Nanobody mutations against an Actinomycetes hydrolase

The target is a hydrolase from Actinomycetes.

Target sequence: MRVALVQMAASTDPNANLTTIEKLTSGIEADLVVLPEAVMHDFGNPDTPLGPAAQPLDGPFVSAIAGLARQLDATVIAGMFEVSGDPDRPHNTLVALAPDGTLAGTYRKAHLYDSFGYRESDRLLRGPAEPAVLTVNGHSLGLLTCYDLRFPEHARALVDAGADNLVVPAAWVRGPLKEDHWETLVRARAIENTVYVAAAAQCGRAYCGRSMLVDPLGVAVSAAGEAEGVIGGEIDLHRLASVRERNPALQHRRAWPTSTTHHEHAQQDG

Starting nanobody, numbered sequentially along the chain: QVQLVESGGGLVQAEGSLRLSCLVSGDTFSSSRLGWYRQAPGKQREFVARIWEDGSTDYADSVRGRFTISKDNSKKTLYLQMGSLQPEDTAVYYCRLSNSGRYWGQGTQVTVSS

Predicted starting complex, target first:
């Protein structure tokens, strides 16, 4: 499966962002196109509510991405702010549009970024702690958004649900060591789970860029710097199977017991 | 090797009709996703119509109700029936085949005069 990862700096103007998306994706030959987290509408000023920016799944942004998916003959994954049951706090949502323009799947970010002085949960509503897996061109894609990458149990749950690759749209905030965390965690998720990782990141003043496609041995198939652009490569199920044959680490896992009563015997946890 | 050859382009007056054909070589025709794209001068290539392996179809909004995509598996030929043609339909029309690979024809010119 050929993958294209779009790196761009999104603004708070969805129409300007769609113009940039159309420009960057023009002429792409891929089965899967991954756009960054919040590519519809950037987080912007922390003091500005995001409720007014929210759109429904049948709104103009999803309709435009459906048109792009038809145009490219590809599945397109994009980040947006989705209307929720809380009018003040939309979901941080990934949408996947199939080549026929139909909505193939959604993922509502389960781990909101309440770290390093940020309070995403003040502005956005978390999704359920459920693995989101979708099928594209015979591949099983596990969906993670940005901060979810810091939670190895989430990536593992996607792999246990059948994911052969992890798709990671992000707006990864730059700062001391944070760029190193991004690269380290992307590679670690690929290595420890024996999967491909396709990470599409926002760039610009606030974000690190450095989008990456990583293979099951942690080798960068392609990587970006800080600038807007598109990178791509192949997710190869034959290579995945070959790597898993040489390194069957997923089959060697142990269930670590959790004890609730440890004075007589350990809890039987499997 | 997969090869795609378009034919049936030409000059037509507004409100006229044309039928494009795309002959496909190789054994993958019936198992492939097929489509038509077009490119006007100074514009990017745009989607026109698609037909899936199961015979289901999709159209760009600009051509829906005017154009009909069809295929003949026995002749390995893709068709585009174009009706109610307008000057805005003037473009080079490309045949596309998608399976494990992606293949394009060389294109056929359609010119709609007012």
């Amino acid at each position: 499966m050929r993958v294209a990862l779009v790196q761009m700096a999104a603004s708070t103007d969805p129409n300007a962002n769609l113009t940039t998306i159309e420009k960057l994706t023009s002429g792409i030959e891929a089965d899967l196109v991954v756009l960054p987290e919040a590519v519809m509408h950037d987080f912007g000023n922390p003091d500005t509510p995001l409720g007014p920016a929210a759109q429904p799944l049948d709104g103009p942004f999803v309709s435009a991405i459906a048109g792009l998916a038809r145009q490219l003959d590809a599945t397109v994954i994009a980040g947006m702010f989705e209307v929720s049951g809380d009018p003040d706090r939309p979901h941080n949502t990934l949408v996947a549009l199939a080549p026929d323009g139909t909505l193939a799947g959604t993922y509502r970010k389960a781990h909101l970024y309440d770290s390093f002085g940020y309070r995403e949960s003040d502005r956005l509503l978390r999704g359920p702690a459920e693995p989101a897996v979708l099928t594209v061109n015979g591949h099983s894609l596990g969906l993670l958004t940005c901060y979810d990458l810091r939670f190895p149990e989430h990536a593992r749950a996607l792999v246990d649900a059948g994911a052969d690759n992890l798709v990671v749209p992000a707006a990864w905030v730059r700062g001391p060591l944070k760029e190193d965390h991004w690269e380290t965690l992307v590679r670690a998720r690929a290595i420890e789970n024996t999967v491909y990782v396709a990470a599409a990141a926002q760039c610009g003043r606030a974000y690190c860029g450095r989008s990456m496609l990583v293979d099951p041995l942690g080798v960068a198939v392609s990587a970006a710097g800080e600038a807007e652009g598109v990178i791509g490569g192949e997710i190869d199920l034959h290579r995945l199977a070959s790597v898993r044959e040489r390194n069957p680490a997923l089959q060697h896992r142990r269930a670590w017991p959790t004890s609730t009563t440890h004075h007589e015997h350990a809890q039987q946890d499997g | 090797q997969v090869q795609l050859v378009e034919s049936g382009g030409g000059l037509v007056q507004a409100e006229g009709s044309l039928r494009l054909s795309c002959l496909v070589s190789g054994d993958t025709f019936s198992s492939s996703r097929l489509g038509w794209y077009r490119q006007a001068p100074g514009k990017q290539r745009e989607f026109v119509a698609r037909i899936w392996e199961d015979g289901s179809t999709d159209y760009a909004d600009s051509v829906r109700g005017r154009f009909t995509i069809s295929k003949d598996n026995s002749k390995k030929t893709l068709y585009l029936q174009m009706g109610s043609l307008q000057p805005e339909d003037t473009a080079v029309y490309y045949c596309r085949l998608s399976n494990s690979g992606r293949y394009w024809g060389q294109g056929t010119q359609v010119t709609v005069s007012s």

Every structure here is a model, and every gain, loss or lack of change in binding is a computational estimate, not a measurement.

The first design makes two mutations in the nanobody, Trp52→Met in CDR2 and Ser98→Thr in CDR3. Trp52 rests against the target's Asp100, and Ser98 hydrogen-bonds to the target's Asp73. The calculation finds little difference from the starting design, which is kept. Both replacements preserve the old contacts, probably explaining the tie, although the binder's Tyr37 adds a hydrogen bond to the backbone of target Arg70.

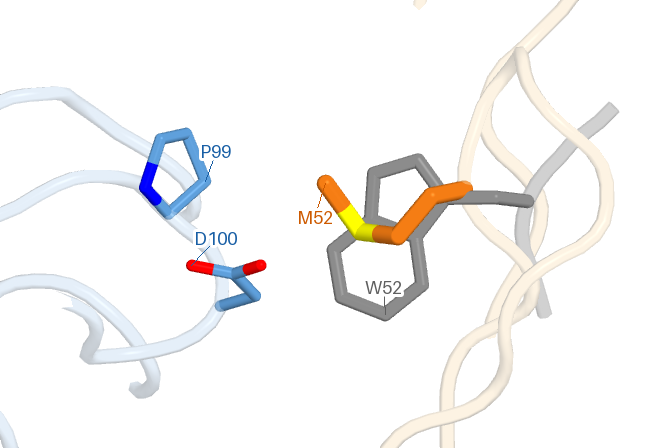
Trp52→Met beside target Pro99 and Asp100, with the old side chain in gray, the new one in orange and target residues in blue. Each close-up shows one of several predicted models, with close polar atoms joined by dashes; only those that persist from model to model count as bonds in the text.

The next design combines Ser98→Gly and Arg102→Lys in CDR3. Ser98 supplies the hydrogen bond to target Asp73, while Arg102 lies against target Glu29 and forms salt bridges with it and Asp31. This pair is predicted to bind worse and is dropped. Gly98 hardly reaches Asp73. Lys102 keeps the Asp31 bridge and bonds to the Asp73 backbone, but loses the Glu29 bridge and sits near the target's positively charged Arg2. Either the missing hydroxyl or the charge repulsion could be responsible.

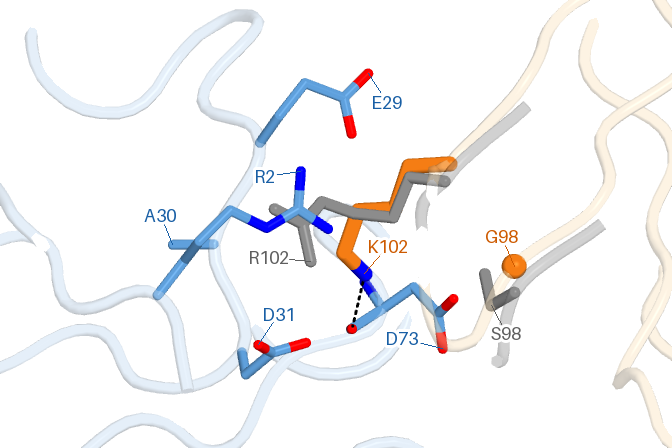
Arg102→Lys and Ser98→Gly with target Arg2, Glu29, Ala30, Asp31 and Asp73.

Arg50→Lys is tried with Arg102→Leu. In CDR2, Arg50 forms a salt bridge with target Asp73 and hydrogen-bonds to the backbone of target Arg70 and Pro99; Arg102 pairs with target Glu29 and Asp31. The calculation strongly disfavors this design and yields no reliable binding pose, so the starting sequence stays. Lysine keeps the charge but may be unable to bridge several partners as arginine's broad guanidinium group does. A contribution from Leu102 cannot be excluded.

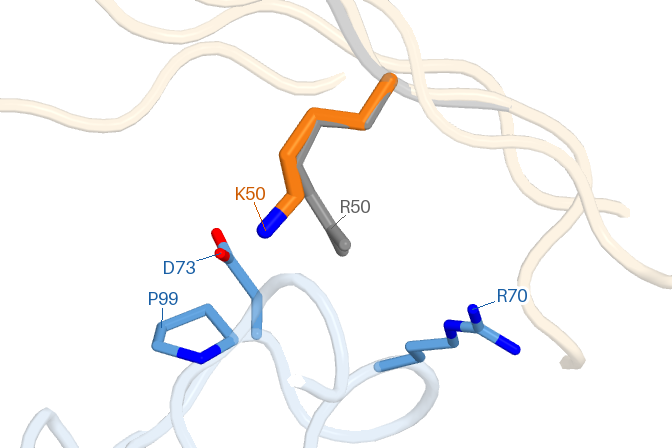
Arg50→Lys, overlaid on the earlier design's pose, with target Arg70, Asp73 and Pro99.

Arg102→Phe, on its own, removes the side chain that forms salt bridges with target Glu29 and Asp31. Predicted binding is essentially unchanged, and the mutation is not adopted. Phe102 lies against target Arg2, Glu29 and Ala30, and the backbone of binder Ser100 gains a hydrogen bond to Arg2. These contacts seem to compensate for the lost bridges, so a positive charge appears optional here.

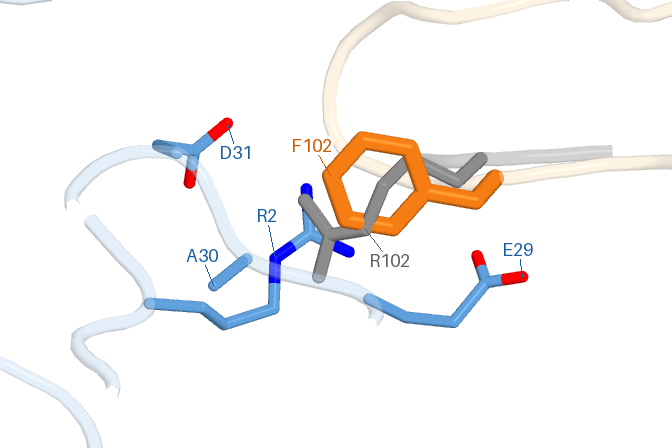
Arg102→Phe with target Arg2, Glu29, Ala30 and Asp31.

Asp58→Tyr and Arg96→Tyr each replace a charged residue. Asp58 in CDR2 pairs with target Arg70, and Arg96 in CDR3 bridges target Glu29 and Asp73. The result is expected to be a much weaker binder than the starting design and is set aside. It cannot be placed confidently on the target. Tyrosine can replace neither ionic interaction, and its ring may fit poorly, but the effects of the two sites cannot be separated.

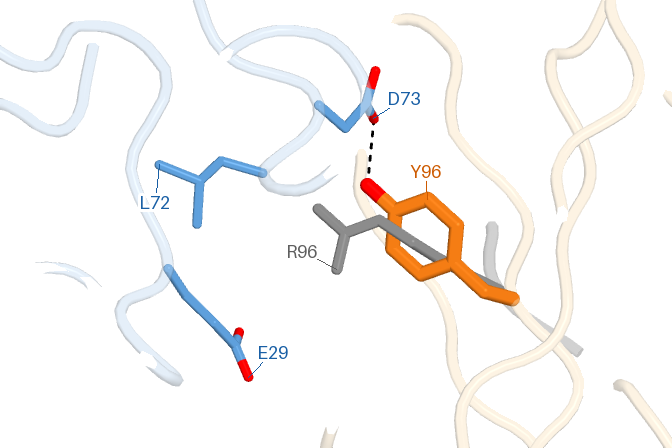
Arg96→Tyr with target Glu29, Leu72 and Asp73.

Trp52→Met is now made alone, changing the residue that rests on target Asp100. It is predicted to boost binding, and this becomes the best design so far. Met52 keeps that contact, while binder Tyr37 gains the hydrogen bond to the target's Arg70 backbone and binder Arg96 packs against target Asp73. A slimmer, flexible side chain may let the surrounding interface settle closer. The comparison with the first design suggests that Thr98 canceled this benefit.

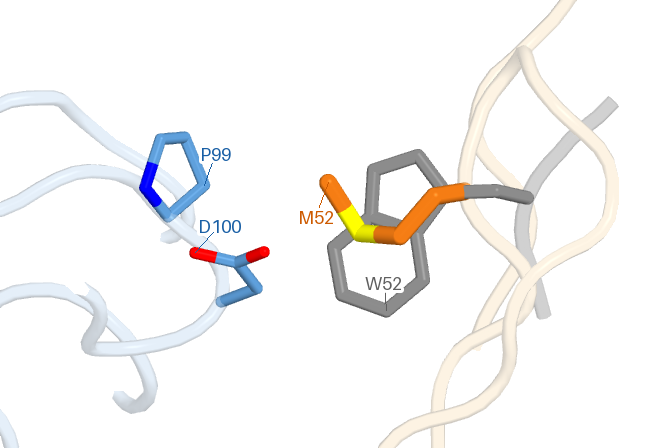
Trp52→Met with target Pro99 and Asp100.

On the Met52 background come Arg33→Glu and Arg96→Phe. Arg33 in CDR1 forms a salt bridge with target Asp73 and touches target Pro99, while Arg96 pairs with target Glu29 and Asp73. The design is predicted to bind far worse and is discarded. No dependable pose emerges. Together the mutations strip positive charge from around Asp73 and put a carboxylate nearby, which probably makes the surfaces electrostatically incompatible.

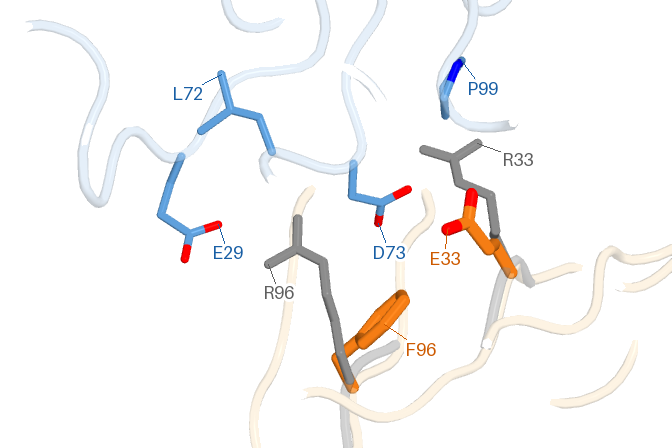
Arg33→Glu and Arg96→Phe, overlaid on the earlier design's pose, with target Glu29, Leu72, Asp73 and Pro99.

Another design joins Asp58→Leu with Arg96→Asp. Asp58 packs and pairs with target Arg70, and Arg96 links target Glu29 and Asp73. These mutations are predicted to diminish binding sharply, leaving the Met52 design in place. The binding pose is again uncertain. An aspartate facing two target carboxylates is the likelier cause, though Leu58 also gives up a salt bridge.

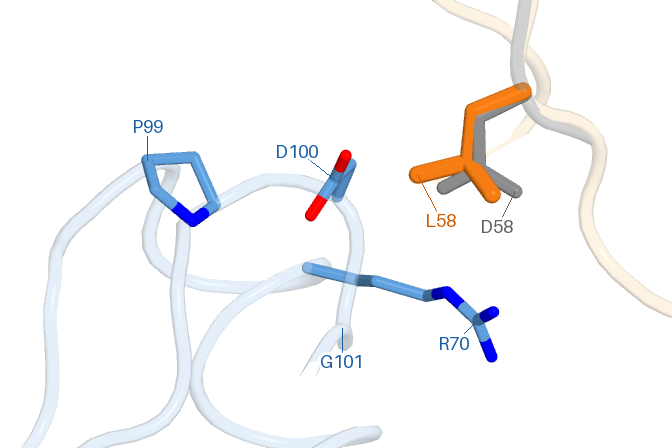
Asp58→Leu, overlaid on the earlier design's pose, with target Arg70, Pro99, Asp100 and Gly101.

Asp54→Gly and Asp58→Leu remove two negative charges from CDR2. Asp54 has no stable contact with the target, whereas Asp58 pairs with target Arg70. The calculation favors this design, and both mutations are carried forward. Gly54 also makes no steady contact, while Leu58 packs against target Arg70 and Asp100. Binder Tyr37 loses its bond to the Arg70 backbone, but binder Arg64 no longer sits close to that like charge. Added packing and reduced repulsion may outweigh the lost bonds, although neither mutation is isolated. Leu58 is evidently tolerated, which points to Asp96 as the problem in the previous design.

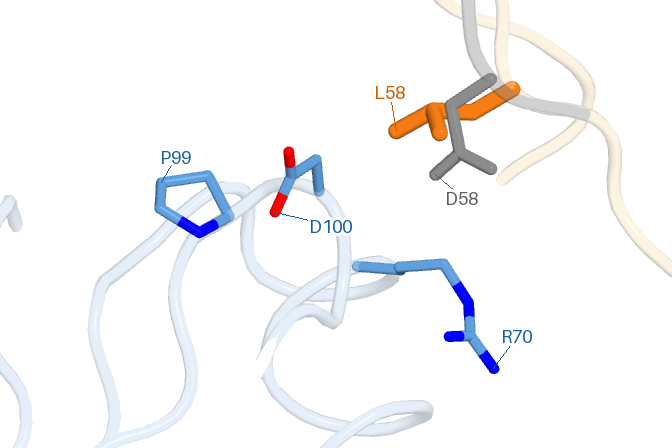
Asp58→Leu with target Arg70, Pro99 and Asp100.

Next, Asn99→Ser accompanies Arg102→Phe in CDR3. Asn99 only grazes target Asp31; Arg102 now lies along target Arg2, Glu29 and Ala30, with salt bridges to Glu29 and Asp31. The pair is predicted to bind about as well as the best design so far and is not retained. Ser99 has no lasting contact, and Phe102 covers Arg2, Glu29, Ala30 and Asp31. Around target Asp73, binder Arg33 gains packing while binder Ser98 loses its hydrogen bond. The gains and losses seem to balance.

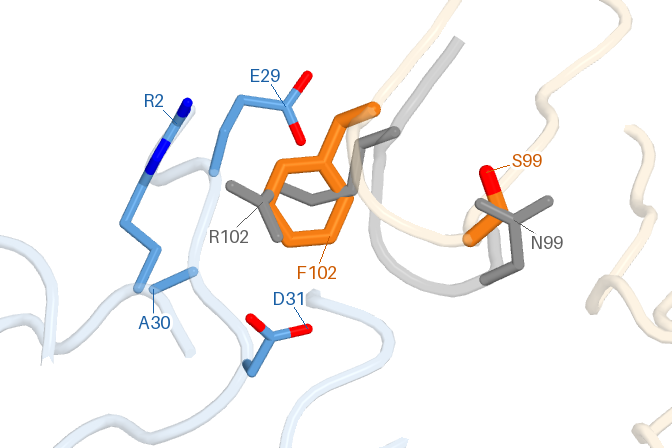
Arg102→Phe and Asn99→Ser with target Arg2, Glu29, Ala30 and Asp31.

Leu58→Asp restores the original residue at a position that packs on target Arg70 and Asp100. It is combined with Arg102→Pro, at the position spanning target Arg2 and Glu29 through Asp31. This design is expected to be a weaker binder, so neither mutation is kept. Asp58 regains the Arg70 salt bridge but loses Asp100, and binder Arg64 again approaches Arg70. Pro102 reaches only Glu29. Reduced packing at either site, or the renewed repulsion, could explain the decline.

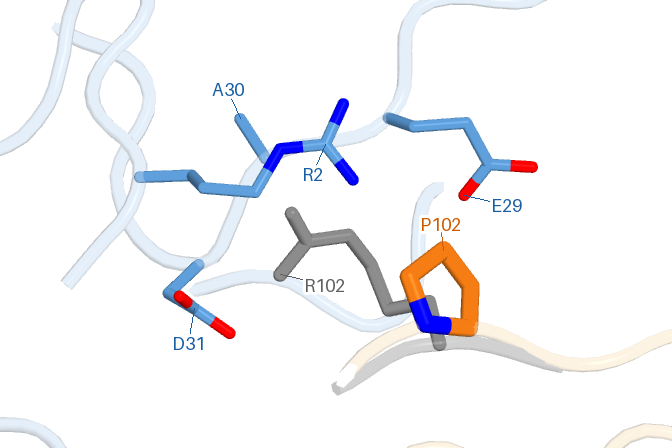
Arg102→Pro with target Arg2, Glu29, Ala30 and Asp31.

Arg33→Glu is then tested alone, reversing the charge of a CDR1 residue that pairs with target Asp73. It is heavily disfavored by the calculation and goes no further. The model has no trustworthy pose. This single mutation is enough to disrupt the predicted complex, most likely by turning attraction to Asp73 into repulsion.

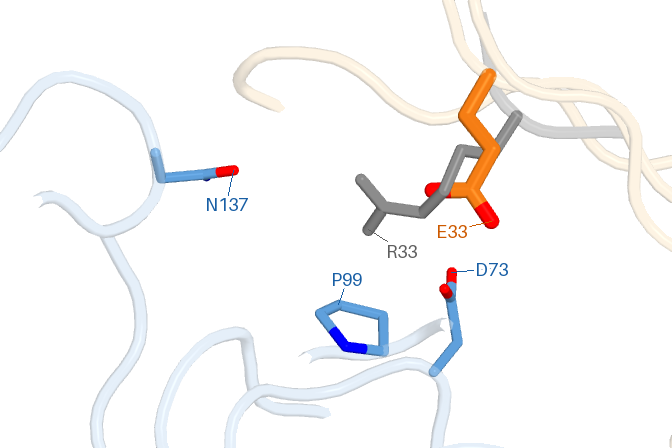
Arg33→Glu with target Asp73, Pro99 and Asn137.

Ser100→Pro is paired with Arg102→Phe in CDR3. Ser100 makes no steady target contact, while Arg102 covers the patch around target Arg2 and bridges Glu29 and Asp31. The combination is expected to be a stronger binder and becomes the best design so far. Phe102 packs against Arg2, Glu29, Ala30 and Asp31, but Pro100 has no steady partner, so contacts alone do not explain the gain. Since earlier Phe102 designs were neutral, proline may help by stiffening the loop in a suitable shape, though it is not tested separately.

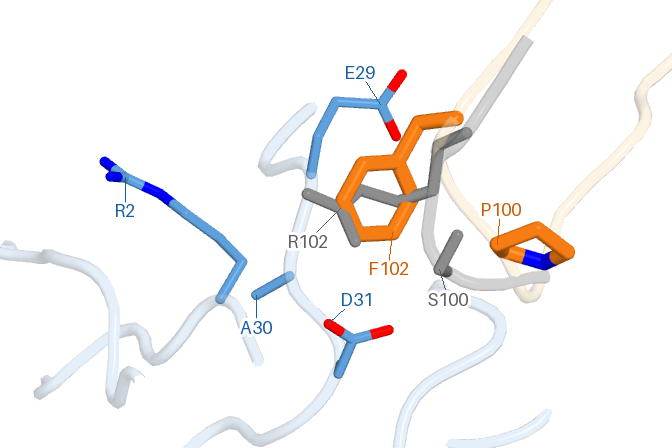
Arg102→Phe and Ser100→Pro with target Arg2, Glu29, Ala30 and Asp31.

Phe102→Met replaces the ring lying across target Arg2, Glu29, Ala30 and Asp31. The calculation shows no clear preference, and Phe102 stays. Met102 loses Arg2 but keeps the other contacts, suggesting that a large, flexible nonpolar side chain serves about as well as an aromatic one.

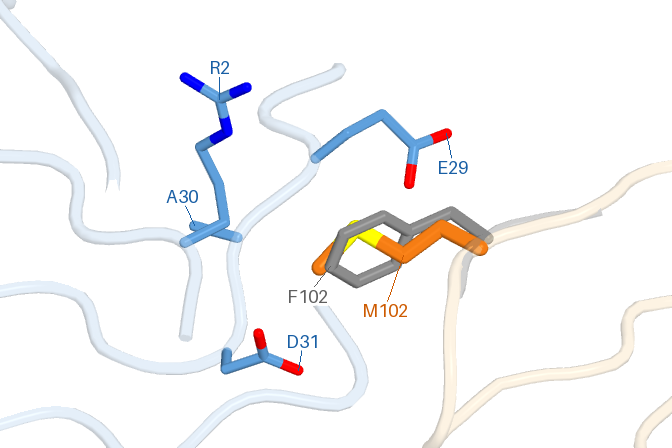
Phe102→Met with target Arg2, Glu29, Ala30 and Asp31.

Arg50→Ile is made together with Asn99→Lys. Arg50 ties target Asp73 to the backbone of target Arg70 and Pro99, while binder Asn99 just brushes target Asn137. Predicted binding is much worse, and the design is dropped. The nanobody adopts a different pose, with Ile50 against target Asp88 and Lys99 only skimming target Pro49. Isoleucine can make none of Arg50's polar bonds, which plausibly releases the original site, although Lys99 may contribute.

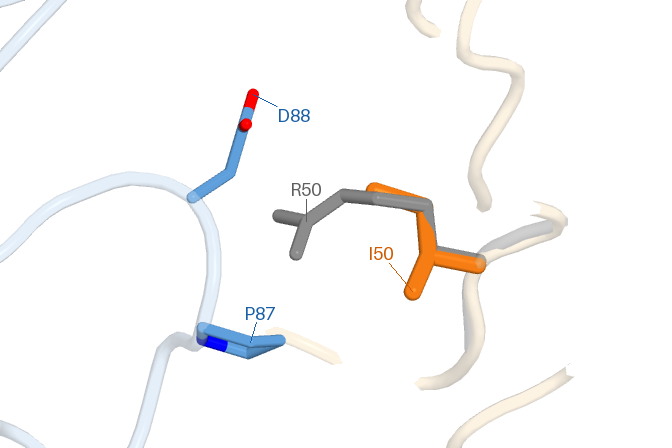
Arg50→Ile, with the old binder overlaid on the new pose, beside target Pro87 and Asp88.

Arg33→Ile is combined with Phe102→Leu. Arg33 bonds to both the side chain and backbone of target Asp73 and touches target Pro99; Phe102 covers target Arg2 and Glu29 through Asp31. The pair is predicted to diminish binding greatly and is not kept. No convincing pose is found. Given the tolerance for Met102 and the effect of Glu33, losing Arg33 is the likelier cause, but Leu102 is never tested alone.

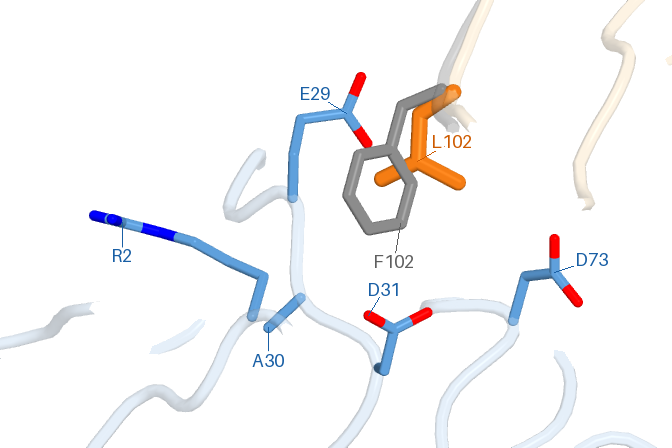
Phe102→Leu, overlaid on the earlier design's pose, with target Arg2, Glu29, Ala30, Asp31 and Asp73.

The best design overall carries Trp52→Met, Asp54→Gly, Asp58→Leu, Ser100→Pro and Arg102→Phe. It is predicted to bind far better than the starting nanobody, and its interface is modeled with confidence.

Final sequence: QVQLVESGGGLVQAEGSLRLSCLVSGDTFSSSRLGWYRQAPGKQREFVARIMEGGSTLYADSVRGRFTISKDNSKKTLYLQMGSLQPEDTAVYYCRLSNPGFYWGQGTQVTVSS

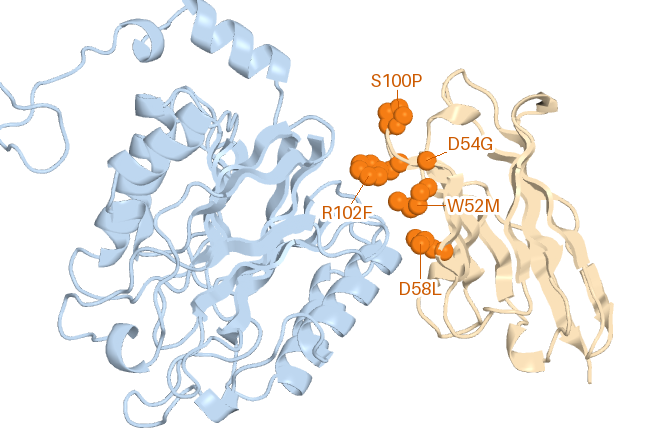
The whole final complex, with the target in pale blue, the binder in pale orange and side chains that differ from the start as orange spheres.

For this target, the predictions favor a positively charged center facing the loop residue Asp73. Binder Arg33, Arg50 and Arg96 all pair with it, Arg96 also reaches target Glu29, and Ser98 adds a hydrogen bond. The nanobody framework supports this center: Tyr37, Arg45 and Phe47 hydrogen-bond to the target's helical Gln71, Gln44 to Ser26, and Trp104 to Glu29. These framework positions are never varied.

Around the center, the predictions favor nonpolar packing: binder Met52 against target Pro99 and Asp100, Leu58 against target Arg70 and Asp100, and phenylalanine or methionine at binder position 102 over target Glu29 through Asp31. Gly54 and Pro100 belong to favored pairs of mutations and may act indirectly.

The main thing the calculations advise against is replacing any of the three central arginines, especially with an acidic residue. Every design that does so is predicted to bind far worse, even with lysine at position 50, though only Arg33→Glu is isolated. On weaker evidence from paired mutations, they also favor keeping serine at binder position 98 and avoiding lysine, proline or leucine at position 102.